# A nanobody against a DUF7264 domain-containing protein from Nocardia

The target is a DUF7264 domain-containing protein from an unclassified Nocardia.

Target sequence: MTIGNVPIHDRLILVAGQDLLHEIRLPADSRLEVGTAVKLVIYDRTEATQLATWPASVDTDRVRWTVTSEQTDQITSPGARFRIYVDYPDDTTQCWYAGPVYRYH

Starting nanobody, numbered sequentially along the chain: EVQLVESGGGLVQPGGSLRLSCAASGSISSADNTAWYRQAPGKGRELVAGIRWTGDIRYADSVKGRFTISRDNAKNTLYLQMNSLRPEDTAVYYCAFLVGGFRSPNLLSYWGQGTLVTVSS

The two are predicted to dock like this:
Amino acid sequence: MTIGNVPIHDRLILVAGQDLLHEIRLPADSRLEVGTAVKLVIYDRTEATQLATWPASVDTDRVRWTVTSEQTDQITSPGARFRIYVDYPDDTTQCWYAGPVYRYH
Amino acid sequence: EVQLVESGGGLVQPGGSLRLSCAASGSISSADNTAWYRQAPGKGRELVAGIRWTGDIRYADSVKGRFTISRDNAKNTLYLQMNSLRPEDTAVYYCAFLVGGFRSPNLLSYWGQGTLVTVSS
């Protein structure tokens, strides 16, 4: 038994000149409540400074990002990290994903 | 580096009005949640009004219809128009720029120093 909602640890991969197109689908029985908002936040290495925030499109069964390479190429800080935050309609927040940003050459 | 500076507090009679301003300096994403909180002596900090990064607005029930929150993104300034002030509105008012929702105010958030509002005859 785990107490607390631990985010999934994963990597966010950015490639110079490539748009970020990503989708998270919920399990078949799960739905996002209307009014749920989702964002991907980029932080510096210490997670003390917010470098960028990219909103997702939110549907009942999935969230999607379309982030242009113009936006993603601006992430140049060594050791950048990301988190995906979900703001629920009751004003609570959950972190779904957290991890390093990996700049693939 | 981000600094938040509140202004506009003061002493006002019941039924009066005040407008609070919160000027942000430094780099702040316009996609963040922004809010006014208040803390009366001996009480916990409570949400007064907030604007989600989506543009959705929240008010505490005790201020609904009397207070109006607004934001000027061009000036990075958050406002709180307070009308029909009551003695129970007496508190230190804080502006905040939040990573999380308004019930999660301590998650990588920026806070001002506070501005005192006193409503007294």
């Amino acid at each position: 038994m785990t107490i607390g909602n631990v985010p999934i640890h994963d990597r966010l991969i950015l490639v110079a000149g490539q748009d970020l197109l990503h989708e998270i689908r919920l399990p078949a029985d799960s739905r996002l409540e209307v009014g749920t908002a989702v964002k991907l936040v980029i932080y510096d290495r210490t997670e003390a400074t917010q470098l960028a925030t990219w909103p997702a499109s939110v549907d009942t069964d999935r969230v999607r990002w379309t982030v242009t390479s113009e936006q993603t190429d601006q992430i140049t800080s060594p050791g950048a990290r990301f988190r995906i935050y979900v703001d629920y309609p009751d004003d609570t927040t959950q972190c779904w994903y957290a991890g390093p940003v990996y700049r693939y050459h | 580096e981000v600094q938040l500076v509140e202004s506009g507090g003061g002493l006002v009679q019941p039924g009066g009005s005040l407008r609070l301003s919160c000027a942000a300096s430094g780099s702040i994403s316009s996609a963040d949640n922004t809010a006014w909180y208040r803390q009366a002596p001996g009480k916990g900090r409570e949400l007064v009004a907030g604007i989600r990064w989506t543009g959705d607005i929240r008010y505490a029930d005790s201020v609904k219809g009397r207070f109006t929150i607004s934001r000027d993104n061009a000036k990075n300034t958050l406002y709180l128009q307070m009308n029909s002030l009551r003695p129970e509105d007496t508190a230190v008012y804080y502006c905040a720029f939040l990573v999380g929702g308004f019930r999660s105010p301590n998650l990588l958030s920026y806070w001002g120093q506070g501005t005192l509002v006193t409503v007294s005859s």

All structures and binding effects here come from computation, and none has been measured.

## CDR3 and the CDR1 contacts near Q50 and T53

The first candidate changes G to F at position 100 and L to F at position 108, both in the binder's CDR3, and is expected to lower affinity. In the starting design, G100 grazes target D87 and T93, while L108 rests against target Y43. With both rings added, no reliable pose emerges. Crowding is plausible, but either replacement could be responsible.

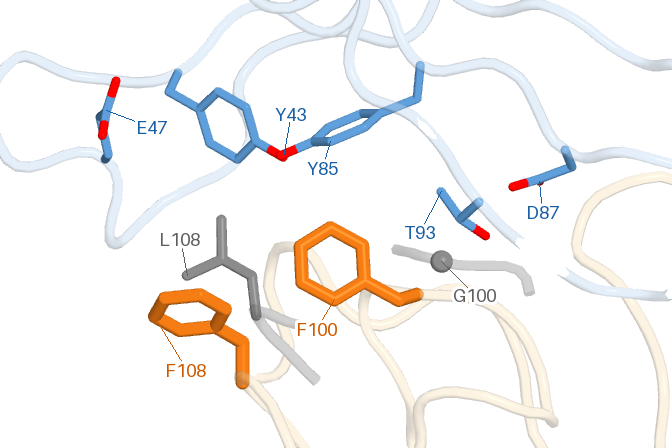
G100F and L108F near target Y43, Y85, D87 and T93, with old side chains in gray, new ones in orange and target residues in blue. Only one of the repeated predictions is pictured each time, with dashes for its possible hydrogen bonds; some don't hold up in repeat predictions, and the text doesn't count them.

With A to L at position 31 and D to N at position 32, in CDR1, the binder is predicted to bind much more tightly. A31 touches only target T53; leucine also reaches P55, and its backbone hydrogen-bonds to target K39. N32 keeps the aspartate's hydrogen bond to target Q50, and binder R103 now leans on target T92. Fuller nonpolar packing and one less negative charge beside an acidic target could both help. The pair is carried forward, making this the incumbent, the best design so far.

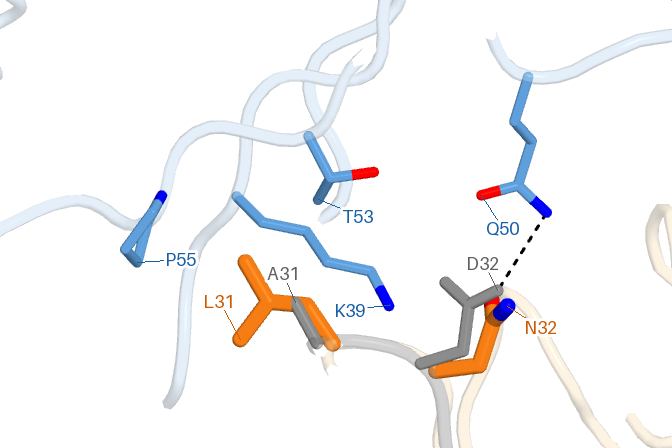
A31L and D32N beside target K39, Q50, T53 and P55.

For S to R at position 27, also in CDR1, the model expects binding to hold. Serine has no lasting contact, whereas arginine reaches the backbone of target L51 with a hydrogen bond. A peripheral bond like this may barely repay the cost of ordering a flexible side chain. The incumbent stays.

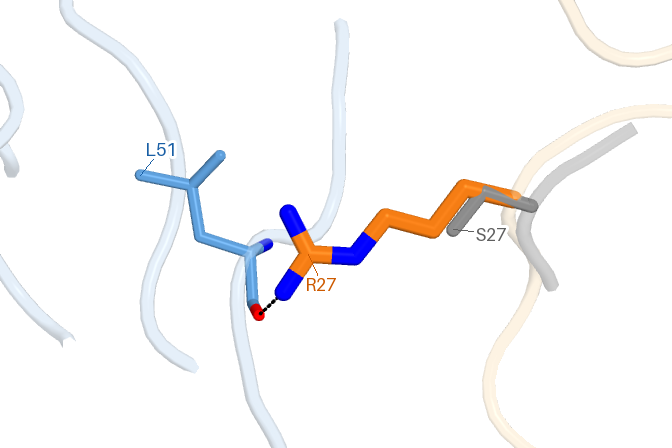
S27R with target L51.

As a result of N to V at position 32 and S to I at position 104, predicted affinity drops sharply. Binder N32 hydrogen-bonds to target Q50, and S104, in CDR3, brushes target D91 through T93. Both replacements put branched hydrocarbon beside polar groups, and valine cannot reproduce the amide's bond. The candidate has no dependable pose and is dropped.

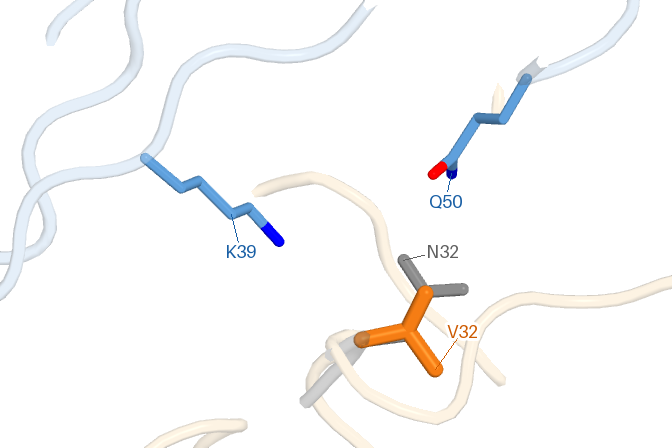
N32V near target K39 and Q50.

## Around target Y43, D87 and D91

The candidate with L to G at position 108 shows improved binding in the prediction. The leucine's packing against target Y43 disappears, and glycine only skims target Q50, so contacts do not explain the gain. Perhaps glycine lets CDR3 settle with less strain, which would also fit the earlier loss with a pair that included phenylalanine here. G108 joins the incumbent.

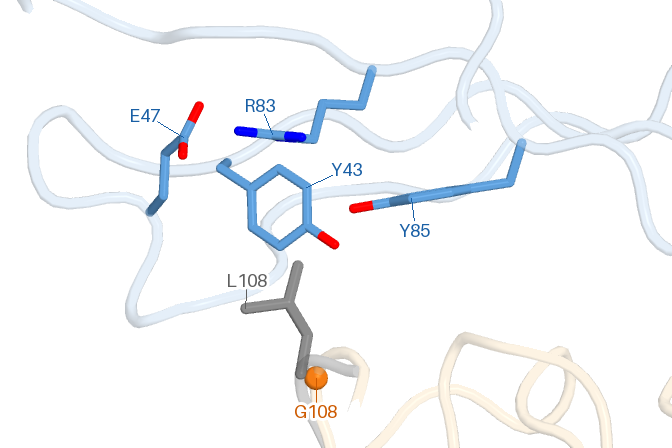
L108G near target Y43, E47, R83 and Y85.

For R to H at position 52 in CDR2, together with N to D at position 106 in CDR3, the predicted direction of binding is upward. Arginine hydrogen-bonds to the target's G35 backbone and to D87; histidine gives up G35 but both bonds to D87 and packs against it. Binder R58 loses its bond to the backbone of target P89, and neither residue at 106 holds a steady target contact. The compact ring may fit D87 better, though an indirect contribution from D106 cannot be excluded. Both are kept.

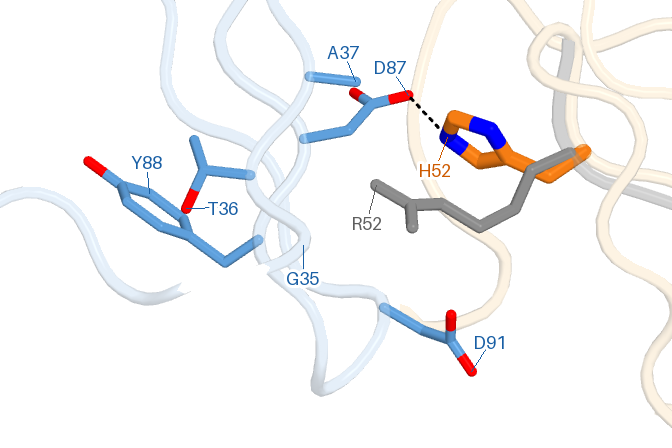
R52H near target G35, A37, D87 and D91.

Changing L to E at position 98 and F to L at position 102, both in CDR3, is expected to lower affinity greatly. In the incumbent, L98 lightly touches target K39, while F102 packs against target D91 and pairs with it backbone to backbone. Glutamate might seem a natural partner for lysine, yet no convincing complex forms. A charge at the loop's base or the missing ring could unsettle CDR3, and neither is retained.

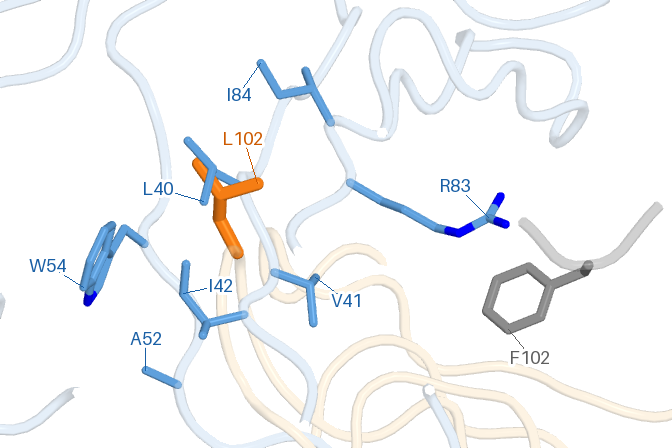
F102L in the candidate overlaid on the earlier design's pose, with target L40, V41, I42, W54 and I84.

With H to Y at position 52 and G to N at position 101, the binder is predicted to bind far less tightly. Tyrosine bonds to target D91, abandoning the histidine's partner, D87. N101 keeps the glycine's backbone bond to target T93 and adds side-chain bonding and packing there. New hydrogen bonds also link binder R103 to target D91, and binder G108 and Y110 to target Q50. However, binder F102 loses its hold on D91, and W53 comes off target V38. The added polar contacts apparently cannot offset this disturbance of the central fit, and the incumbent stands.

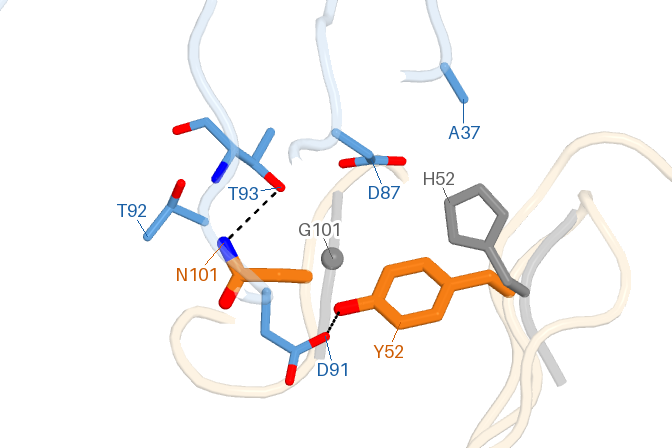
H52Y and G101N with target A37, D87, D91, T92 and T93.

## Target strands from A37 to T93

For S to R at position 27 combined with S to D at position 104, the model expects little change in binding. R27 again bonds to the backbone of target L51, where serine has no steady contact, and this time also packs against that residue. In the incumbent, S104 hydrogen-bonds to the backbone of target T93, and aspartate does likewise. Neither replacement is adopted.

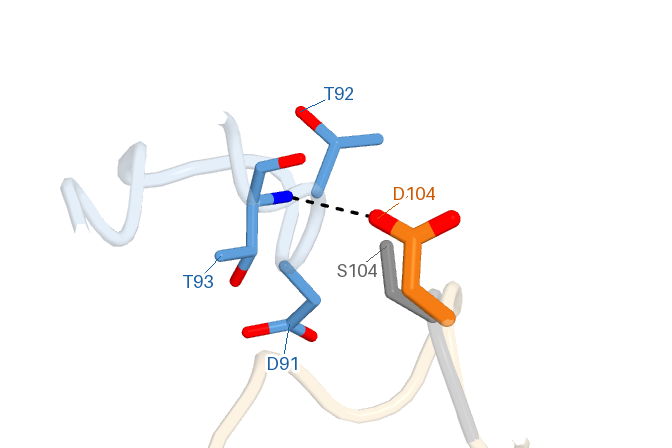
S104D beside target D91, T92 and T93.

As a result of L to N at position 31 and W to A at position 53, computed affinity falls steeply. Binder L31 covers target T53 and P55. W53, in CDR2, spreads across target A37, V38, K39 and P55 and hydrogen-bonds to D87. The replacements strip nonpolar surface from both sides of the proline, which probably explains why no credible pose remains. The candidate is discarded.

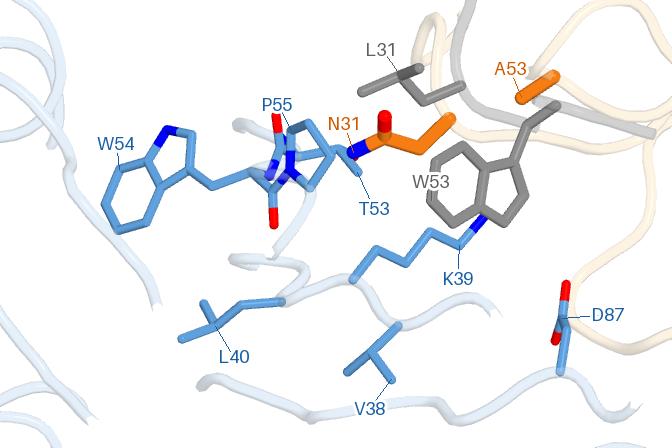
L31N and W53A overlaid on the earlier design's pose, with target V38, K39, T53, P55 and D87.

The candidate with S to D at position 104 alone shows essentially unchanged predicted binding. The hydrogen bond to the backbone of target T93 survives, even with the acidic D91 nearby. A small polar group seems sufficient here, consistent with the earlier loss for the pair containing isoleucine. The incumbent keeps its serine.

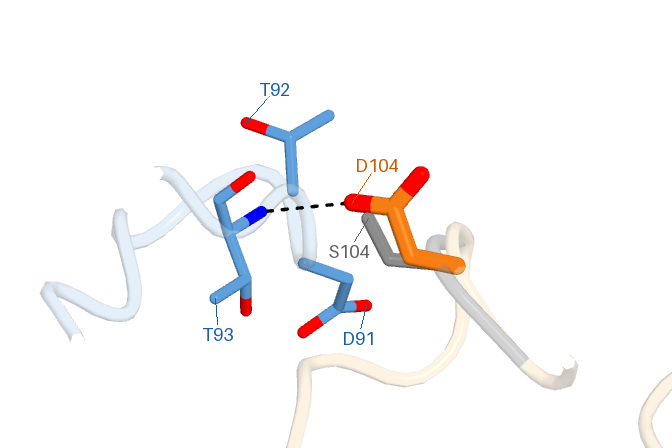
S104D as a single replacement, with target D91, T92 and T93.

For N to S at position 33, in CDR1, predicted binding moves in neither direction. Asparagine hydrogen-bonds to target D87, while the shorter serine makes no lasting contact. The bond looks dispensable, perhaps because binder H52 and W53 already engage that aspartate. With nothing gained, N33 stays.

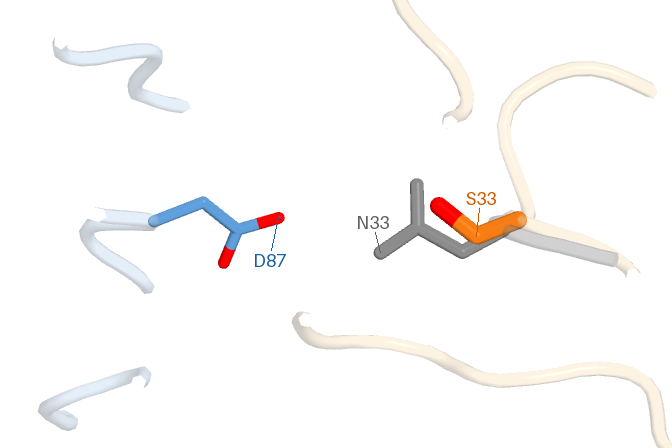
N33S with target D87.

Changing L to F at position 31 and G to D at position 100 is expected to weaken binding severely. The incumbent's L31 fits against target T53 and P55, and its G100 lies just beside target D87 and T93. The candidate cannot be placed with confidence and is set aside. Phenylalanine may be too bulky, or D100 may be repelled by D87; both pairs that put a side chain at 100 lose the pose, though neither isolates it.

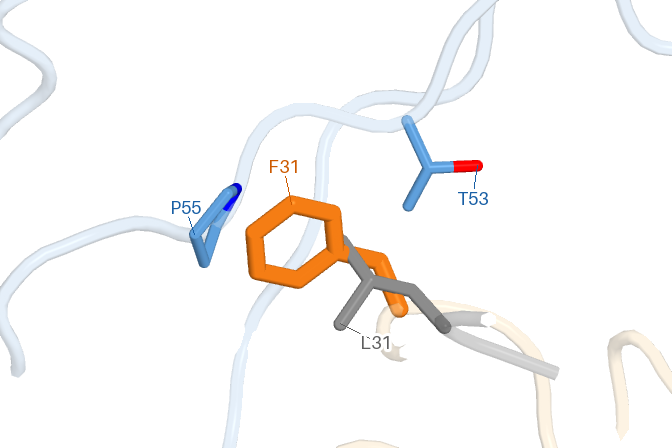
L31F beside target T53 and P55.

With L to Y at position 31 and W to S at position 53, the binder again appears, in the model, to bind far less tightly. Serine cannot replace the tryptophan's coverage of target A37 through K39 or likely reach D87, and tyrosine may fit T53 and P55 less well than leucine. No well-defined complex results, and the incumbent is unchanged.

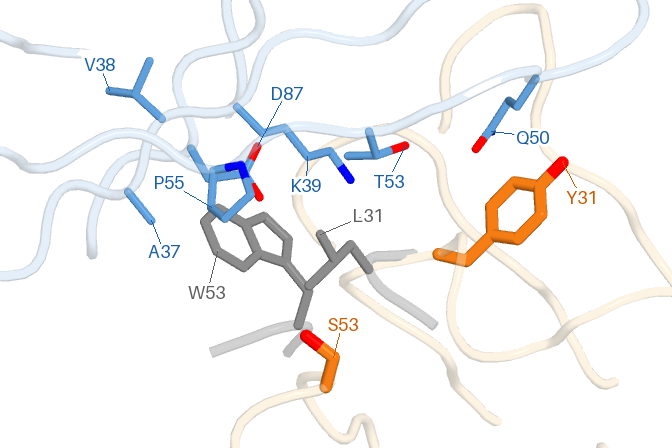
L31Y and W53S overlaid on the earlier design's pose, with target A37, V38, K39, T53, P55 and D87.

## Target D91 and the CDR2 surface

For R to F at position 103, in CDR3, the model expects binding to fall drastically. Arginine lies against target D91, and their backbones hydrogen-bond. Phenylalanine could in principle keep that bond, yet this replacement alone leaves no trustworthy pose, so the side chain matters. Positive charge beside target D90 and D91 is a likely reason, although no salt bridge is seen. R103 remains.

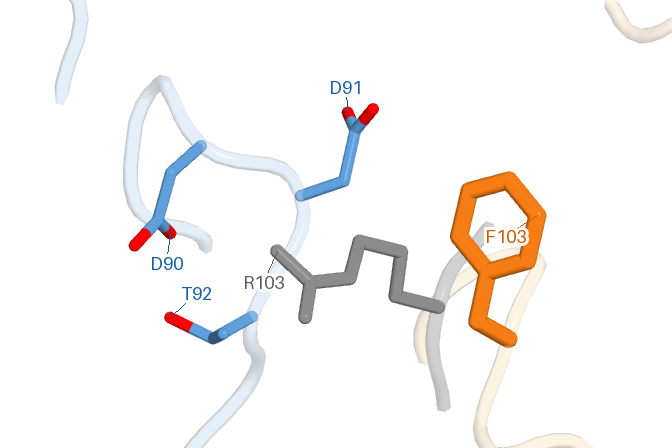
R103F near target D90, D91 and T92.

As a result of W to S at position 53 and R to A at position 103, predicted affinity decreases heavily. The candidate removes both the indole lying over target A37 through K39 and the basic side chain against target D91, and it finds no clear pose. Either loss could suffice, and neither replacement is kept.

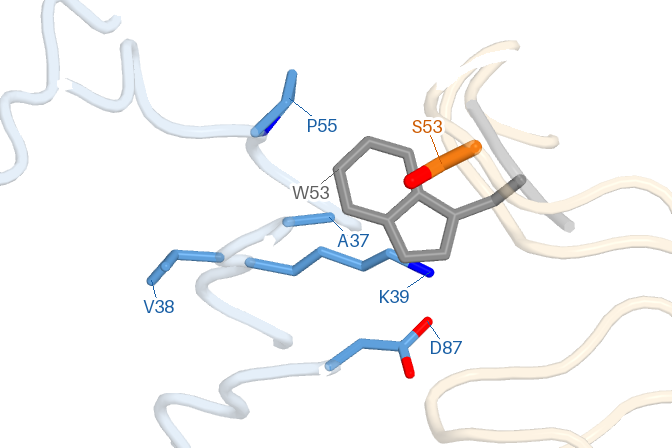
W53S near target A37, V38, K39, P55 and D87.

The candidate with W to Q at position 53 and R to K at position 58, both in CDR2, shows greatly reduced predicted binding. Glutamine can donate a hydrogen bond, as W53 does to target D87, but lacks its broad flat face. Lysine keeps the charge with which R58 forms a salt bridge to target D91, but has different reach and geometry. The pose becomes uncertain and the incumbent stays. Every candidate lacking W53 fares badly, though each also carries a second replacement.

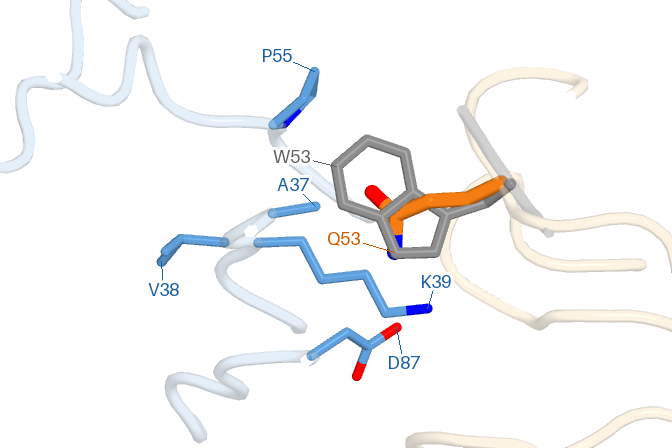
W53Q overlaid on the earlier design's pose, with target A37, V38, K39, P55 and D87.

## The interface as a whole

The best design overall carries L31, N32, H52, D106 and G108. It is predicted to bind far better than the starting nanobody, with a confidently modelled interface.

Final sequence: EVQLVESGGGLVQPGGSLRLSCAASGSISSLNNTAWYRQAPGKGRELVAGIHWTGDIRYADSVKGRFTISRDNAKNTLYLQMNSLRPEDTAVYYCAFLVGGFRSPDLGSYWGQGTLVTVSS

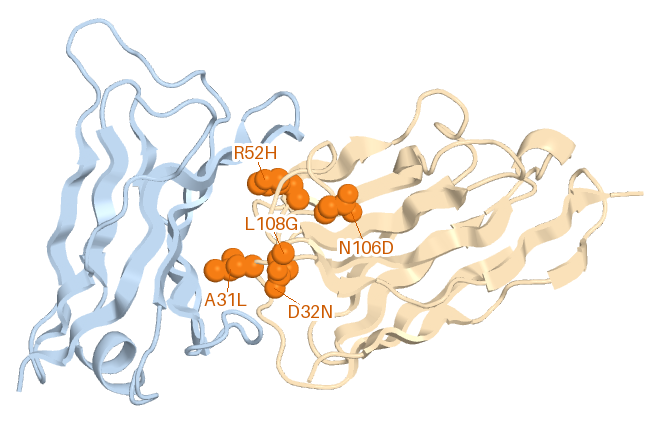
The final complex, with the target in pale blue, the binder in pale orange and side chains that differ from the start as orange spheres.

The predictions favor nonpolar coverage of the target's strands, with binder W53 across A37, V38, K39 and P55, and a medium-sized leucine at 31 on T53 and P55. Binder V99 and L107 add packing against target Y85. Target D87 suits a compact hydrogen-bonding partner such as binder H52, and target Q50 is well served by a neutral amide at 32.

Around target D91, the model prefers arginine at binder position 103, the clearest single requirement, alongside the R58 salt bridge and F102 packing. Binder positions 101 to 103 bond through their backbones to target T93 and D91, so loop shape probably matters too. Glycine is favored over leucine at 108, while 104 accepts serine or aspartate, and the replacements at 27 and 33 make little difference.

The predictions argue against an aromatic at 103 and, on evidence from paired replacements only, against shrinking W53, placing rings at 31, adding side chains at 100 or 101, or making 32 and 104 hydrophobic. They favor preserving the central fit over collecting extra hydrogen bonds at its edges.